# Redesigning an antibody against a bacterial secretion-system sorting-domain protein

The target is the secretion system C-terminal sorting domain-containing protein from Bacteria, and the binder is an antibody Fv. Residues are numbered sequentially along each chain as shown.

Target sequence: MSGIKVYPNPAQTQFTVTGITENSNITVTDMMGKVVYQTTSTTANQIQINATNWAKGLYIVQVKGNQSSTALKIIKK

Starting heavy-chain and light-chain sequences: VH: EVQLVESGGGLVQPGGSLRLSCAASGFTLYKYLIHWVRQAPGKGLEWLGEILPRFGLTDYADSVKGRFTISADTSKNTAYLQMNSLRAEDTAVYYCARSNLESDDMPLDYWGQGTLVTVSS VL: DIQMTQSPSSLSASVGDRVTITCRASQDADGDVAWYQQKPGKAPKLLIYSVDTLESGVPSRFSGSGSGTDFTLTISSLQPEDFATYYCQQADPTPITFGQGTKVEIK

Folding the sequences together gives this model.
């Protein structure tokens, strides 16, 4: 199992991605494929993402490290 | 018209395998969250798992994890349930259903009519 | 995981009766509760989602209510076509779970 998780799910205003490693690329896209958030982790094992202005619906969180890639769904309420 | 049609059910012996199909029409299955739900004779509904074909994302109920696999073929607008290591308690009518992604809570707005799987010696 | 417990398991009623079915979630499921109707030999049919929103084409005699852990489906005046089994459901987070069902039978 990957150690990467998101909570809360569903999210209201923000959510946290945990279990990320240094130099992970984190991208969140909507169901149309539009990127709504993107960053590269430098040292943290978690990151909090502000979703306040996102439309309600389903989003995909992709976490790409040097040798691994994980995708998770999250629902914005 | 949105429709889901399950097929592939039948009689299979314990330990056997069976692949069910869920053919979609009236919408592009690729863009939707598709679920498998079963109902044993005289019993309630049991969610088995889901697939979001666009992203290849699956999730499974613990009761079937490791034995069942959900997949989709976008060129055929069809989802599949591969069932392995079948047991008598897997005897049920198997439904596919889709989530309405335009609603916040994504209810199961369309269901197929089901296909019967009987696991018996 | 959230477990959904329905009551009663079955009930007998006459045409015209007011019928109430309850569903209790093991933890807060506010906003994510749906109700389904199933007739023998048929697939379930969505009636209500988001606790209290009627699906298109569903008669207004059906209504939903509740919050937190306690949810209710009400049929204000039972019709002959309403004799069926009813299921509540929570959808998020996965796994999706259903109540065990409530069979509404003719008296």
């Amino acid at each position: 199992m990957s150690g990467i998780k998101v909570y809360p799910n569903p999210a209201q205003t923000q959510f946290t991605v945990t279990g990320i490693t240094e130099n992970s690329n984190i991208t969140v896209t909507d169901m149309m494929g539009k990127v709504v958030y993107q960053t590269t982790s430098t040292t943290a094992n978690q990151i909090q993402i502000n979703a306040t202005n996102w439309a309600k619906g389903l989003y995909i969180v992709q976490v790409k490290g040097n040798q691994s890639s994980t995708a998770l769904k999250i629902i914005k309420k | 018209e949105v429709q889901l049609v399950e097929s592939g059910g039948g009689l299979v012996q314990p330990g056997g395998s069976l692949r069910l199909s869920c053919a979609a029409s009236g919408f592009t299955l690729y863009k939707y969250l598709i679920h498998w739900v079963r109902q044993a004779p005289g019993k309630g509904l049991e969610w088995l798992g889901e697939i979001l074909p666009r992203f290849g994302l699956t999730d499974y109920a613990d009761s079937v994890k490791g034995r069942f696999t959900i997949s989709a073929d976008t060129s055929k607008n069809t989802a599949y349930l591969q069932m392995n290591s079948l047991r008598a308690e897997d005897t049920a009518v198997y439904y596919c259903a889709r989530s309405n992604l335009e609603s916040d809570d994504m209810p199961l707005d369309y269901w197929g009519q089901g296909t019967l799987v009987t696991v018996s010696s | 995981d959230i477990q959904m417990t329905q009551s009663p398991s079955s009930l007998s009623a006459s045409v015209g009766d007011r019928v109430t079915i309850t569903c209790r979630a093991s933890q807060d499921a506010d906003g994510d509760v749906a109700w389904y109707q199933q007739k023998p030999g048929k697939a379930p049919k969505l009636l209500i989602y988001s606790v209290d929103t009627l699906e298109s084409g569903v008669p207004s005699r059906f209504s939903g209510s509740g919050s937190g852990t306690d949810f209710t489906l009400t049929i204000s005046s039972l019709q002959p076509e309403d004799f069926a089994t009813y299921y509540c459901q929570q959808a998020d987070p996965t796994p999706i779970t259903f109540g065990q069902g409530t069979k509404v039978e003719i008296k």

Every structure described here, and every gain, loss or absence of effect, is a computational estimate and not a laboratory measurement.

## Heavy-chain F55K

This round replaced heavy-chain F55, in CDR-H2, with lysine. The predicted effect was strongly negative, and the template stayed as it was. F55 had rested against target M31 and I60, two nonpolar side chains. With K55 the model could not settle on a reliable placement, so no new contacts can be read. A likely reason is that lysine brought a positive charge to a spot that had been filled by a greasy ring.

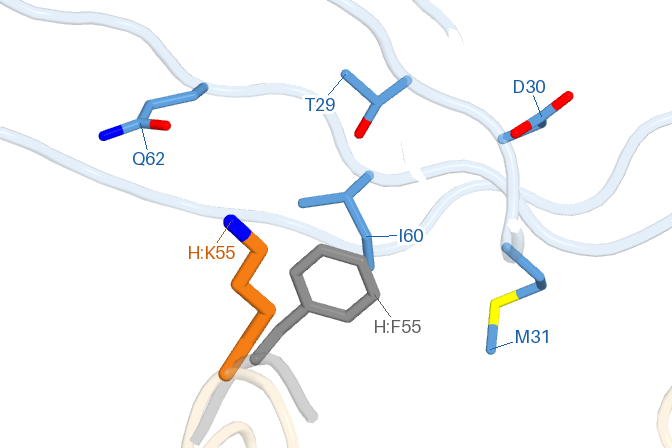
Heavy-chain F55K, with the old side chain in gray, the new one in orange and target residues T29, D30, M31, I60 and Q62 in blue. Dashes in these pictures mark polar contacts in a single prediction; the text goes by what most predictions agree on, which may be fewer bonds.

## Heavy-chain D104Q

Heavy-chain D104, in CDR-H3, became glutamine, which is similar in character but uncharged. The modelled interaction was essentially unchanged, so the template was kept. D104 had sat against target K56 and K77, with its backbone hydrogen-bonded to K77. Q104 only grazed K56, K76 and K77. Elsewhere, heavy-chain R54 lost its hydrogen bond to the backbone of M31 and M106 moved off I75, while F55 gained Q62. The loss of a negative charge beside lysines might have been expected to hurt, but the prediction showed no such cost.

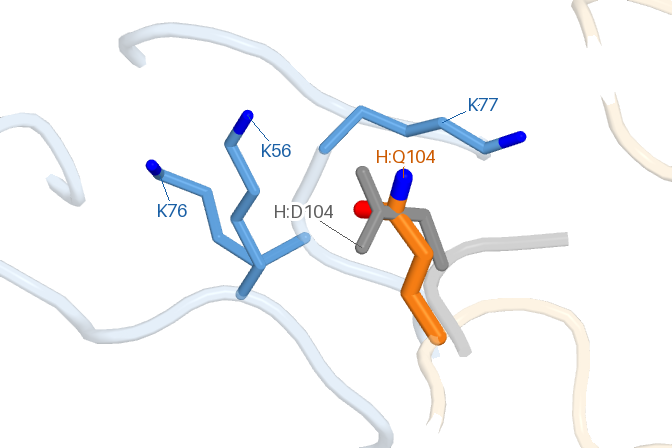
Close-up of heavy-chain D104Q with target residues K56, K76 and K77.

## Light-chain D32E

In this round light-chain D32, in CDR-L1, was lengthened to glutamate, keeping its negative charge. By the model, the design was neither more nor less likely to bind, and the template did not change. D32 had formed a salt bridge with target K77, whereas E32 had no lasting contact with the target. Light-chain D30, close by in the same loop, formed a salt bridge with K77 instead. That substitution of one acid for another may be why the prediction held level.

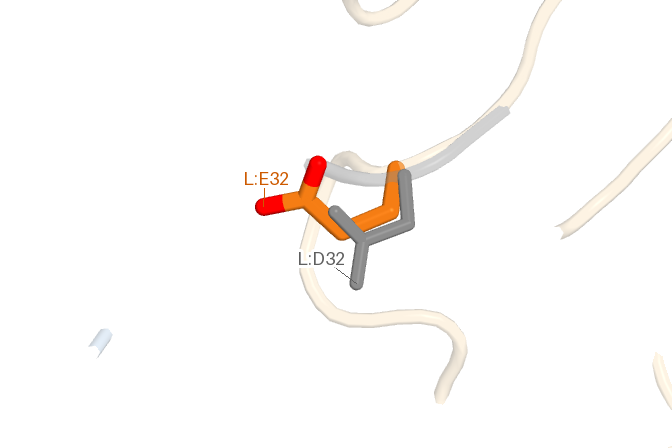
Close-up of light-chain D32E, with the old binder laid onto the new pose; no target residue is close enough to be drawn.

## Heavy-chain L33F

Heavy-chain L33, in CDR-H1, was changed to phenylalanine. The design was predicted more likely to bind, and F33 was carried into the template. L33 had made no lasting contact with the target; F33 lay against L58 and K73. Heavy-chain F55 also reached T29 and Q62, and light-chain D30 paired with K77, though M106 again left I75. The larger aromatic side chain probably helped by covering target surface that leucine had left open.

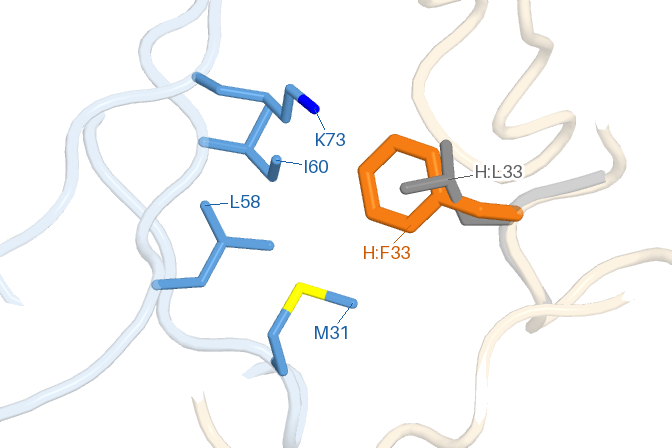
Close-up of heavy-chain L33F, with the old binder laid onto the new pose and target residues M31, L58, I60 and K73.

## Heavy-chain F33M with light-chain P93D

Two changes were made together: heavy-chain F33 to methionine, and light-chain P93, in CDR-L3, to aspartate. The modelled interaction got weaker, and the template kept F33 and P93. M33 held on to target K73 but lost L58. D93 settled against P10, where P93 had only brushed N9. Heavy-chain L52 and F55 both shifted, each giving up some contacts and gaining others. Losing the aromatic ring may have contributed, but the pairing leaves the share of each change unknown.

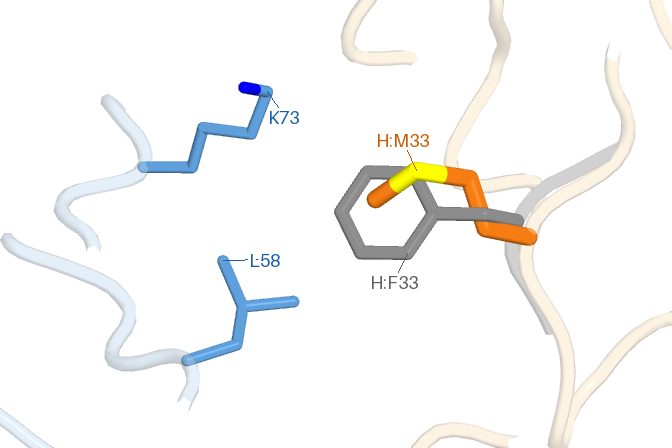
Close-up of heavy-chain F33M, with the old binder laid onto the new pose and target residues L58 and K73.

## Heavy-chain F33I

Here heavy-chain F33 was changed to isoleucine, a branched nonpolar residue with no ring. The predicted effect was negative, and F33 stayed in the template. I33 still touched target L58 but no longer K73. Heavy-chain L52 moved from I60 to K73, F55 exchanged Q62 for M31, and L57 lost L72, although M106 regained I75. Since isoleucine is also greasy, the result suggests that nonpolar character alone is not enough here and that the size of the ring matters.

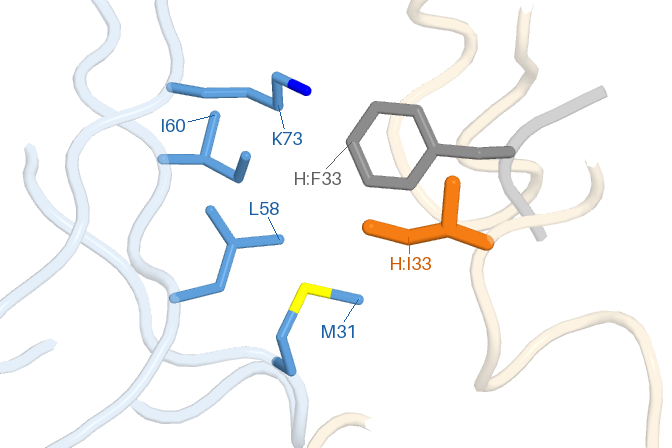
Close-up of heavy-chain F33I with target residues M31, L58, I60 and K73.

## Heavy-chain L101P with light-chain T94V

This round joined heavy-chain L101P, in CDR-H3, to light-chain T94V, in CDR-L3. Together they made the design more likely to bind, by the model, and both entered the template. Neither altered residue changed its own contacts much: position 101 stayed against target M31, and position 94 still only skimmed K73. The differences lay around them, where heavy-chain F55 and E102 came onto M31 and L57 reached K73, while L52 left I60 and F55 left Q62. Proline's rigidity may have steadied the loop, but the two changes were never separated, so neither can claim the gain.

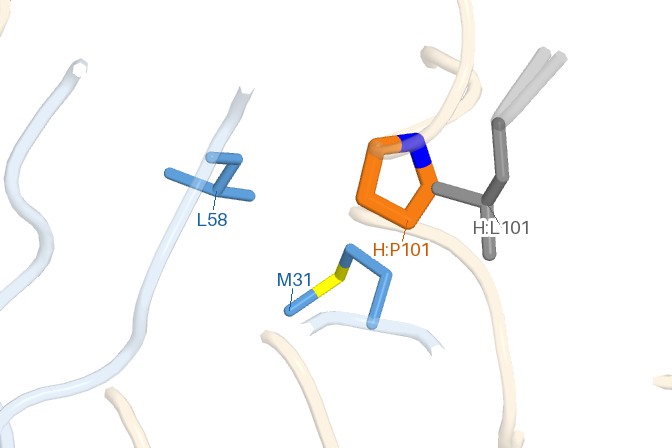
Close-up of heavy-chain L101P with target residues M31 and L58.

## Heavy-chain F33G with heavy-chain F55L

Both heavy-chain phenylalanines were altered at once, F33 to glycine and F55 to leucine. The modelled interaction became much weaker, and the template kept both rings. F33 had covered target L58 and K73, and F55 had covered T29, M31 and I60. No trustworthy placement emerged for the altered pair, so their new contacts cannot be described. Glycine has no side chain to cover anything, which fits a large loss, but how much F55L added cannot be told.

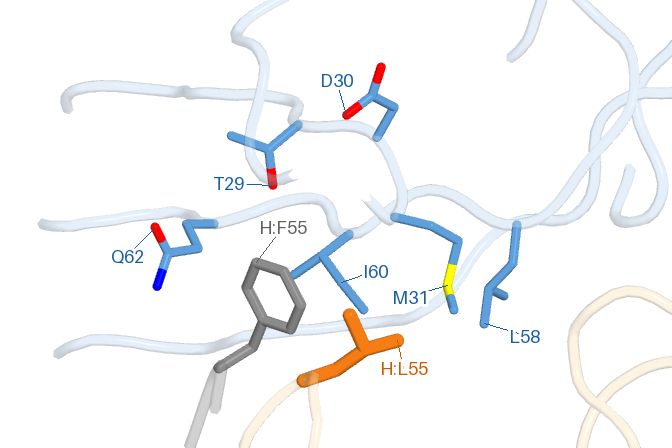
Close-up of heavy-chain F55L with target residues T29, D30, M31, L58, I60 and Q62.

## Heavy-chain L57Y

Heavy-chain L57, in CDR-H2, was changed to tyrosine, which is larger, aromatic and carries a hydroxyl. The predicted effect was positive, and Y57 joined the template. L57 had lain against target A71, L72 and K73. Y57 kept all three and added I60, which heavy-chain L52 also touched again. The extra reach of the bigger side chain is the simplest explanation.

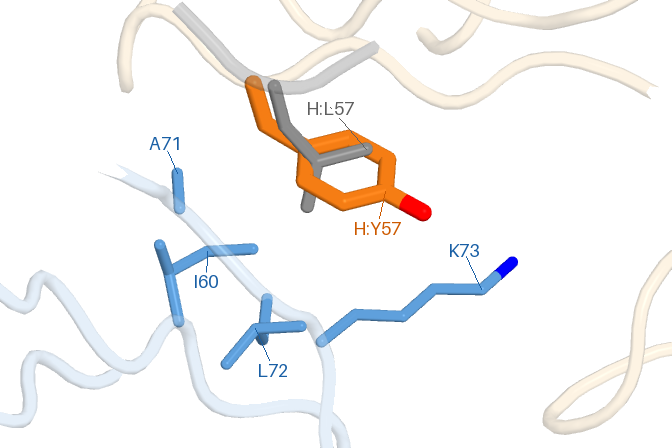
Close-up of heavy-chain L57Y with target residues I60, A71, L72 and K73.

## Light-chain D92Y

Light-chain D92, in CDR-L3, was replaced by tyrosine, trading a small acid for a bulky ring. Predicted binding came out level, and the template retained D92. D92 had merely skimmed target K73, while Y92 lay against P10, I75 and K77. The contacts do not explain why this broader coverage brought no predicted benefit.

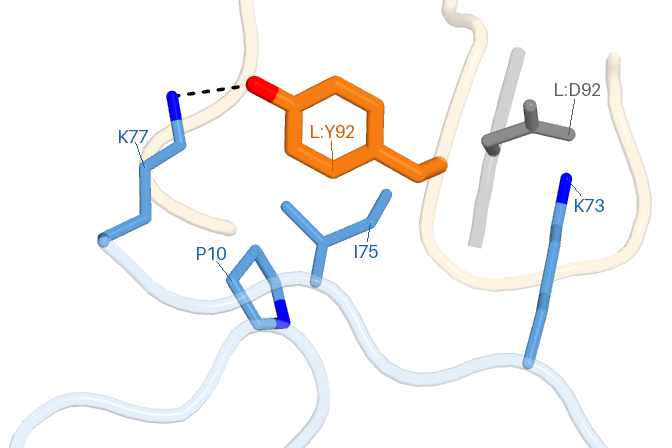
Close-up of light-chain D92Y with target residues P10, K73, I75 and K77.

## Heavy-chain D104I

Position 104 in heavy-chain CDR-H3 was revisited, this time with isoleucine. The model saw no real difference, and D104 remained. In the current template D104 no longer had a lasting contact with the target, and I104 had none either. Light-chain P93 picked up I75. A side chain that stays clear of the target would be expected to have little influence, whatever its polarity.

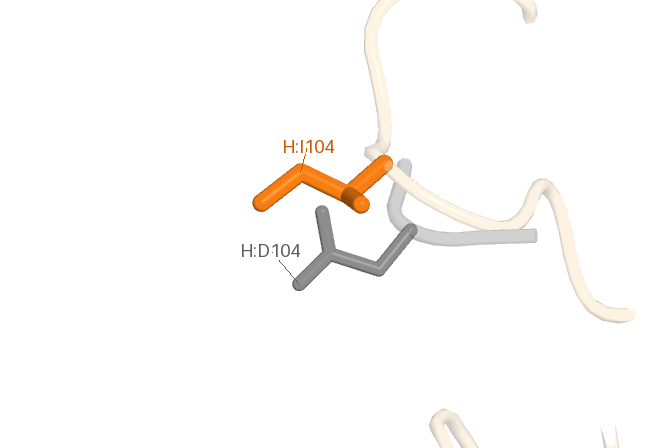
Close-up of heavy-chain D104I; no target residue is close enough to be drawn.

## Light-chain D30E

Light-chain D30, in CDR-L1, was lengthened to glutamate with its charge intact. The prediction was flat, so D30 stayed. D30 had formed a salt bridge with target K77; E30 only grazed that lysine. The retained negative charge near K77 may have softened the loss, though the contacts alone do not settle it.

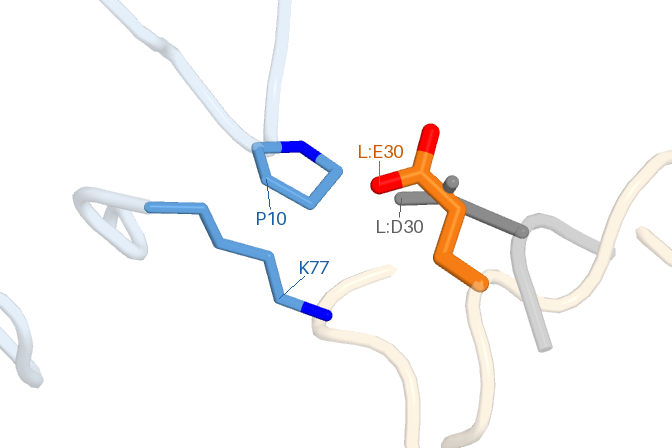
Close-up of light-chain D30E with target residues P10 and K77.

## Heavy-chain L52Y

In this round heavy-chain L52, in CDR-H2, became tyrosine. The design was far less likely to bind, by the model, and L52 was kept. Y52 actually touched more than its predecessor, meeting target M31 as well as I60. Its neighbors paid for it: heavy-chain F55 lost both M31 and its backbone hydrogen bond to Q62, and E102 lost M31. The bulkier ring probably crowded residues that were already well placed.

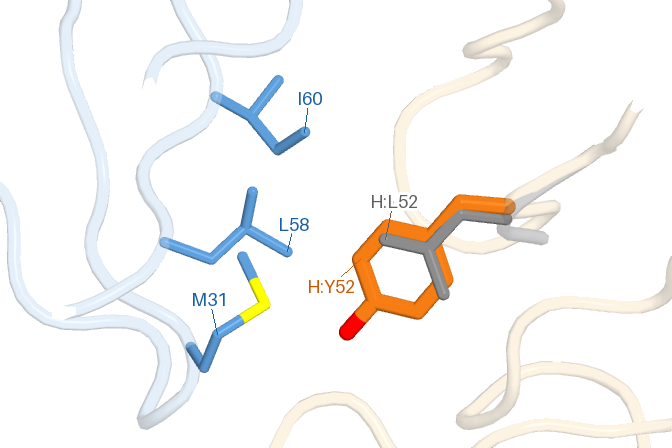
Close-up of heavy-chain L52Y with target residues M31, L58 and I60.

## Heavy-chain F33Y

Heavy-chain F33 was changed to tyrosine, which keeps the ring and adds a hydroxyl. The modelled interaction weakened sharply, and F33 held its place in the template. Y33 stayed on target L58 but lost K73. Heavy-chain L52 also came away from I60, and F55 lost its backbone hydrogen bond to Q62. The added polar group may fit poorly against this partly greasy surface.

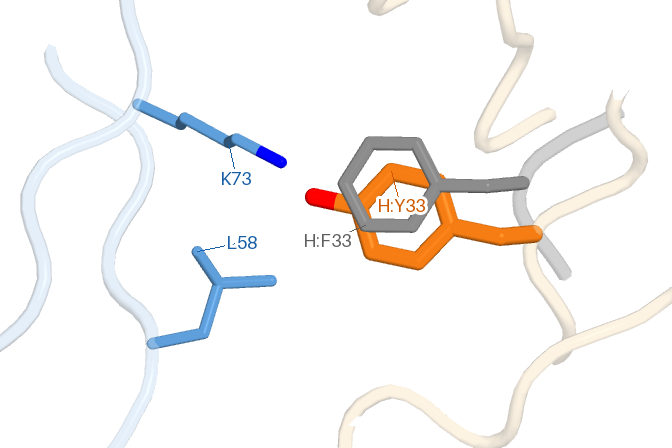
Close-up of heavy-chain F33Y with target residues L58 and K73.

## Heavy-chain G56D

Heavy-chain G56, in CDR-H2, was replaced by aspartate, adding a side chain and a negative charge. The computed effect was negligible, and G56 stayed. Both residues just grazed target A71, so the new charge probably found no close partner.

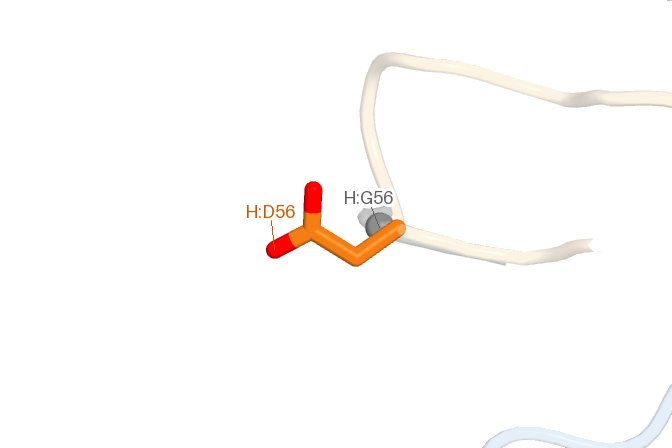
Close-up of heavy-chain G56D; no target residue is close enough to be drawn.

## Heavy-chain D104I with heavy-chain M106Q

Two CDR-H3 changes were combined, heavy-chain D104I and M106Q. Predicted binding was again about even, and the template was left alone. I104 now lay against target G57, I75 and K77, where D104 had no lasting contact, and Q106 kept M106's place on L58. Against that, heavy-chain R54 lost its hydrogen bond to the backbone of M31, E102 moved from M31 to M32, and light-chain P93 left N9. These gains and losses may have offset one another.

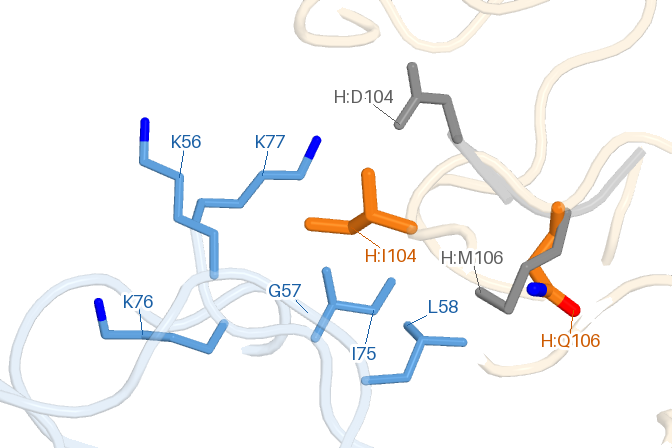
Close-up of heavy-chain D104I and M106Q with target residues K56, G57, L58, I75, K76 and K77.

## The finished design

The best design carries heavy-chain L33F, L57Y and L101P and light-chain T94V. By the model, it is far more likely to bind than the starting antibody.

Final heavy-chain and light-chain sequences: VH: EVQLVESGGGLVQPGGSLRLSCAASGFTLYKYFIHWVRQAPGKGLEWLGEILPRFGYTDYADSVKGRFTISADTSKNTAYLQMNSLRAEDTAVYYCARSNPESDDMPLDYWGQGTLVTVSS VL: DIQMTQSPSSLSASVGDRVTITCRASQDADGDVAWYQQKPGKAPKLLIYSVDTLESGVPSRFSGSGSGTDFTLTISSLQPEDFATYYCQQADPVPITFGQGTKVEIK

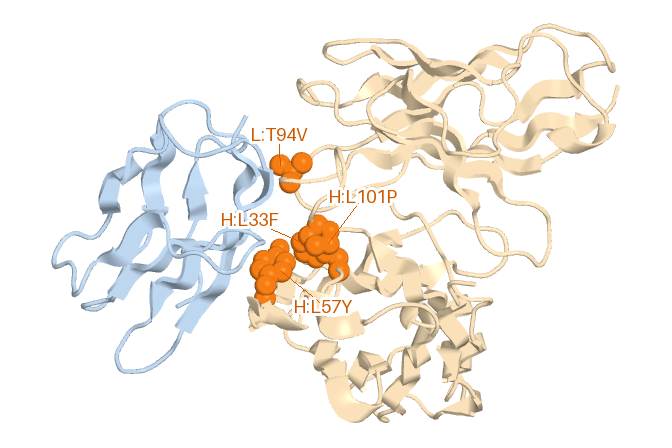
The whole final complex, with the target in pale blue, the binder in pale orange and the side chains that differ from the start as orange spheres.

## What this target wants from a binder

The predictions favor a heavy-chain surface that is mostly nonpolar and carefully fitted to target M31, L58, I60, A71 and L72. Position 33 wants phenylalanine: leucine, isoleucine and tyrosine all ranked lower, as did methionine and glycine in paired changes. Position 57 favors tyrosine over leucine, so a hydroxyl that seemed costly at 33 is acceptable here.

Position 52 favors leucine, and tyrosine there should be avoided. Position 55 favors phenylalanine. Lysine was predicted to be very harmful, while the case against leucine is weaker because it was tried only alongside F33G. Proline at heavy-chain 101 and valine at light-chain 94 are worth keeping as a pair, since their separate effects are unknown.

The target's lysines offer partners for acids. In the final model, heavy-chain E50 pairs with K73 and light-chain D30 with K77. E50 was never varied, and D30E was predicted neutral, so neither contact is proven essential. Heavy-chain R54, which hydrogen-bonds to the backbone of M31 and M32, was also untested.

Heavy-chain 56 and 104 and light-chain 32 and 92 tolerated the changes tried, with no predicted gain. Heavy-chain M106Q was neutral too, but only together with D104I. The broader lesson is that added contact is not enough: L52Y touched more of the target and still fared far worse, apparently by disturbing its neighbors.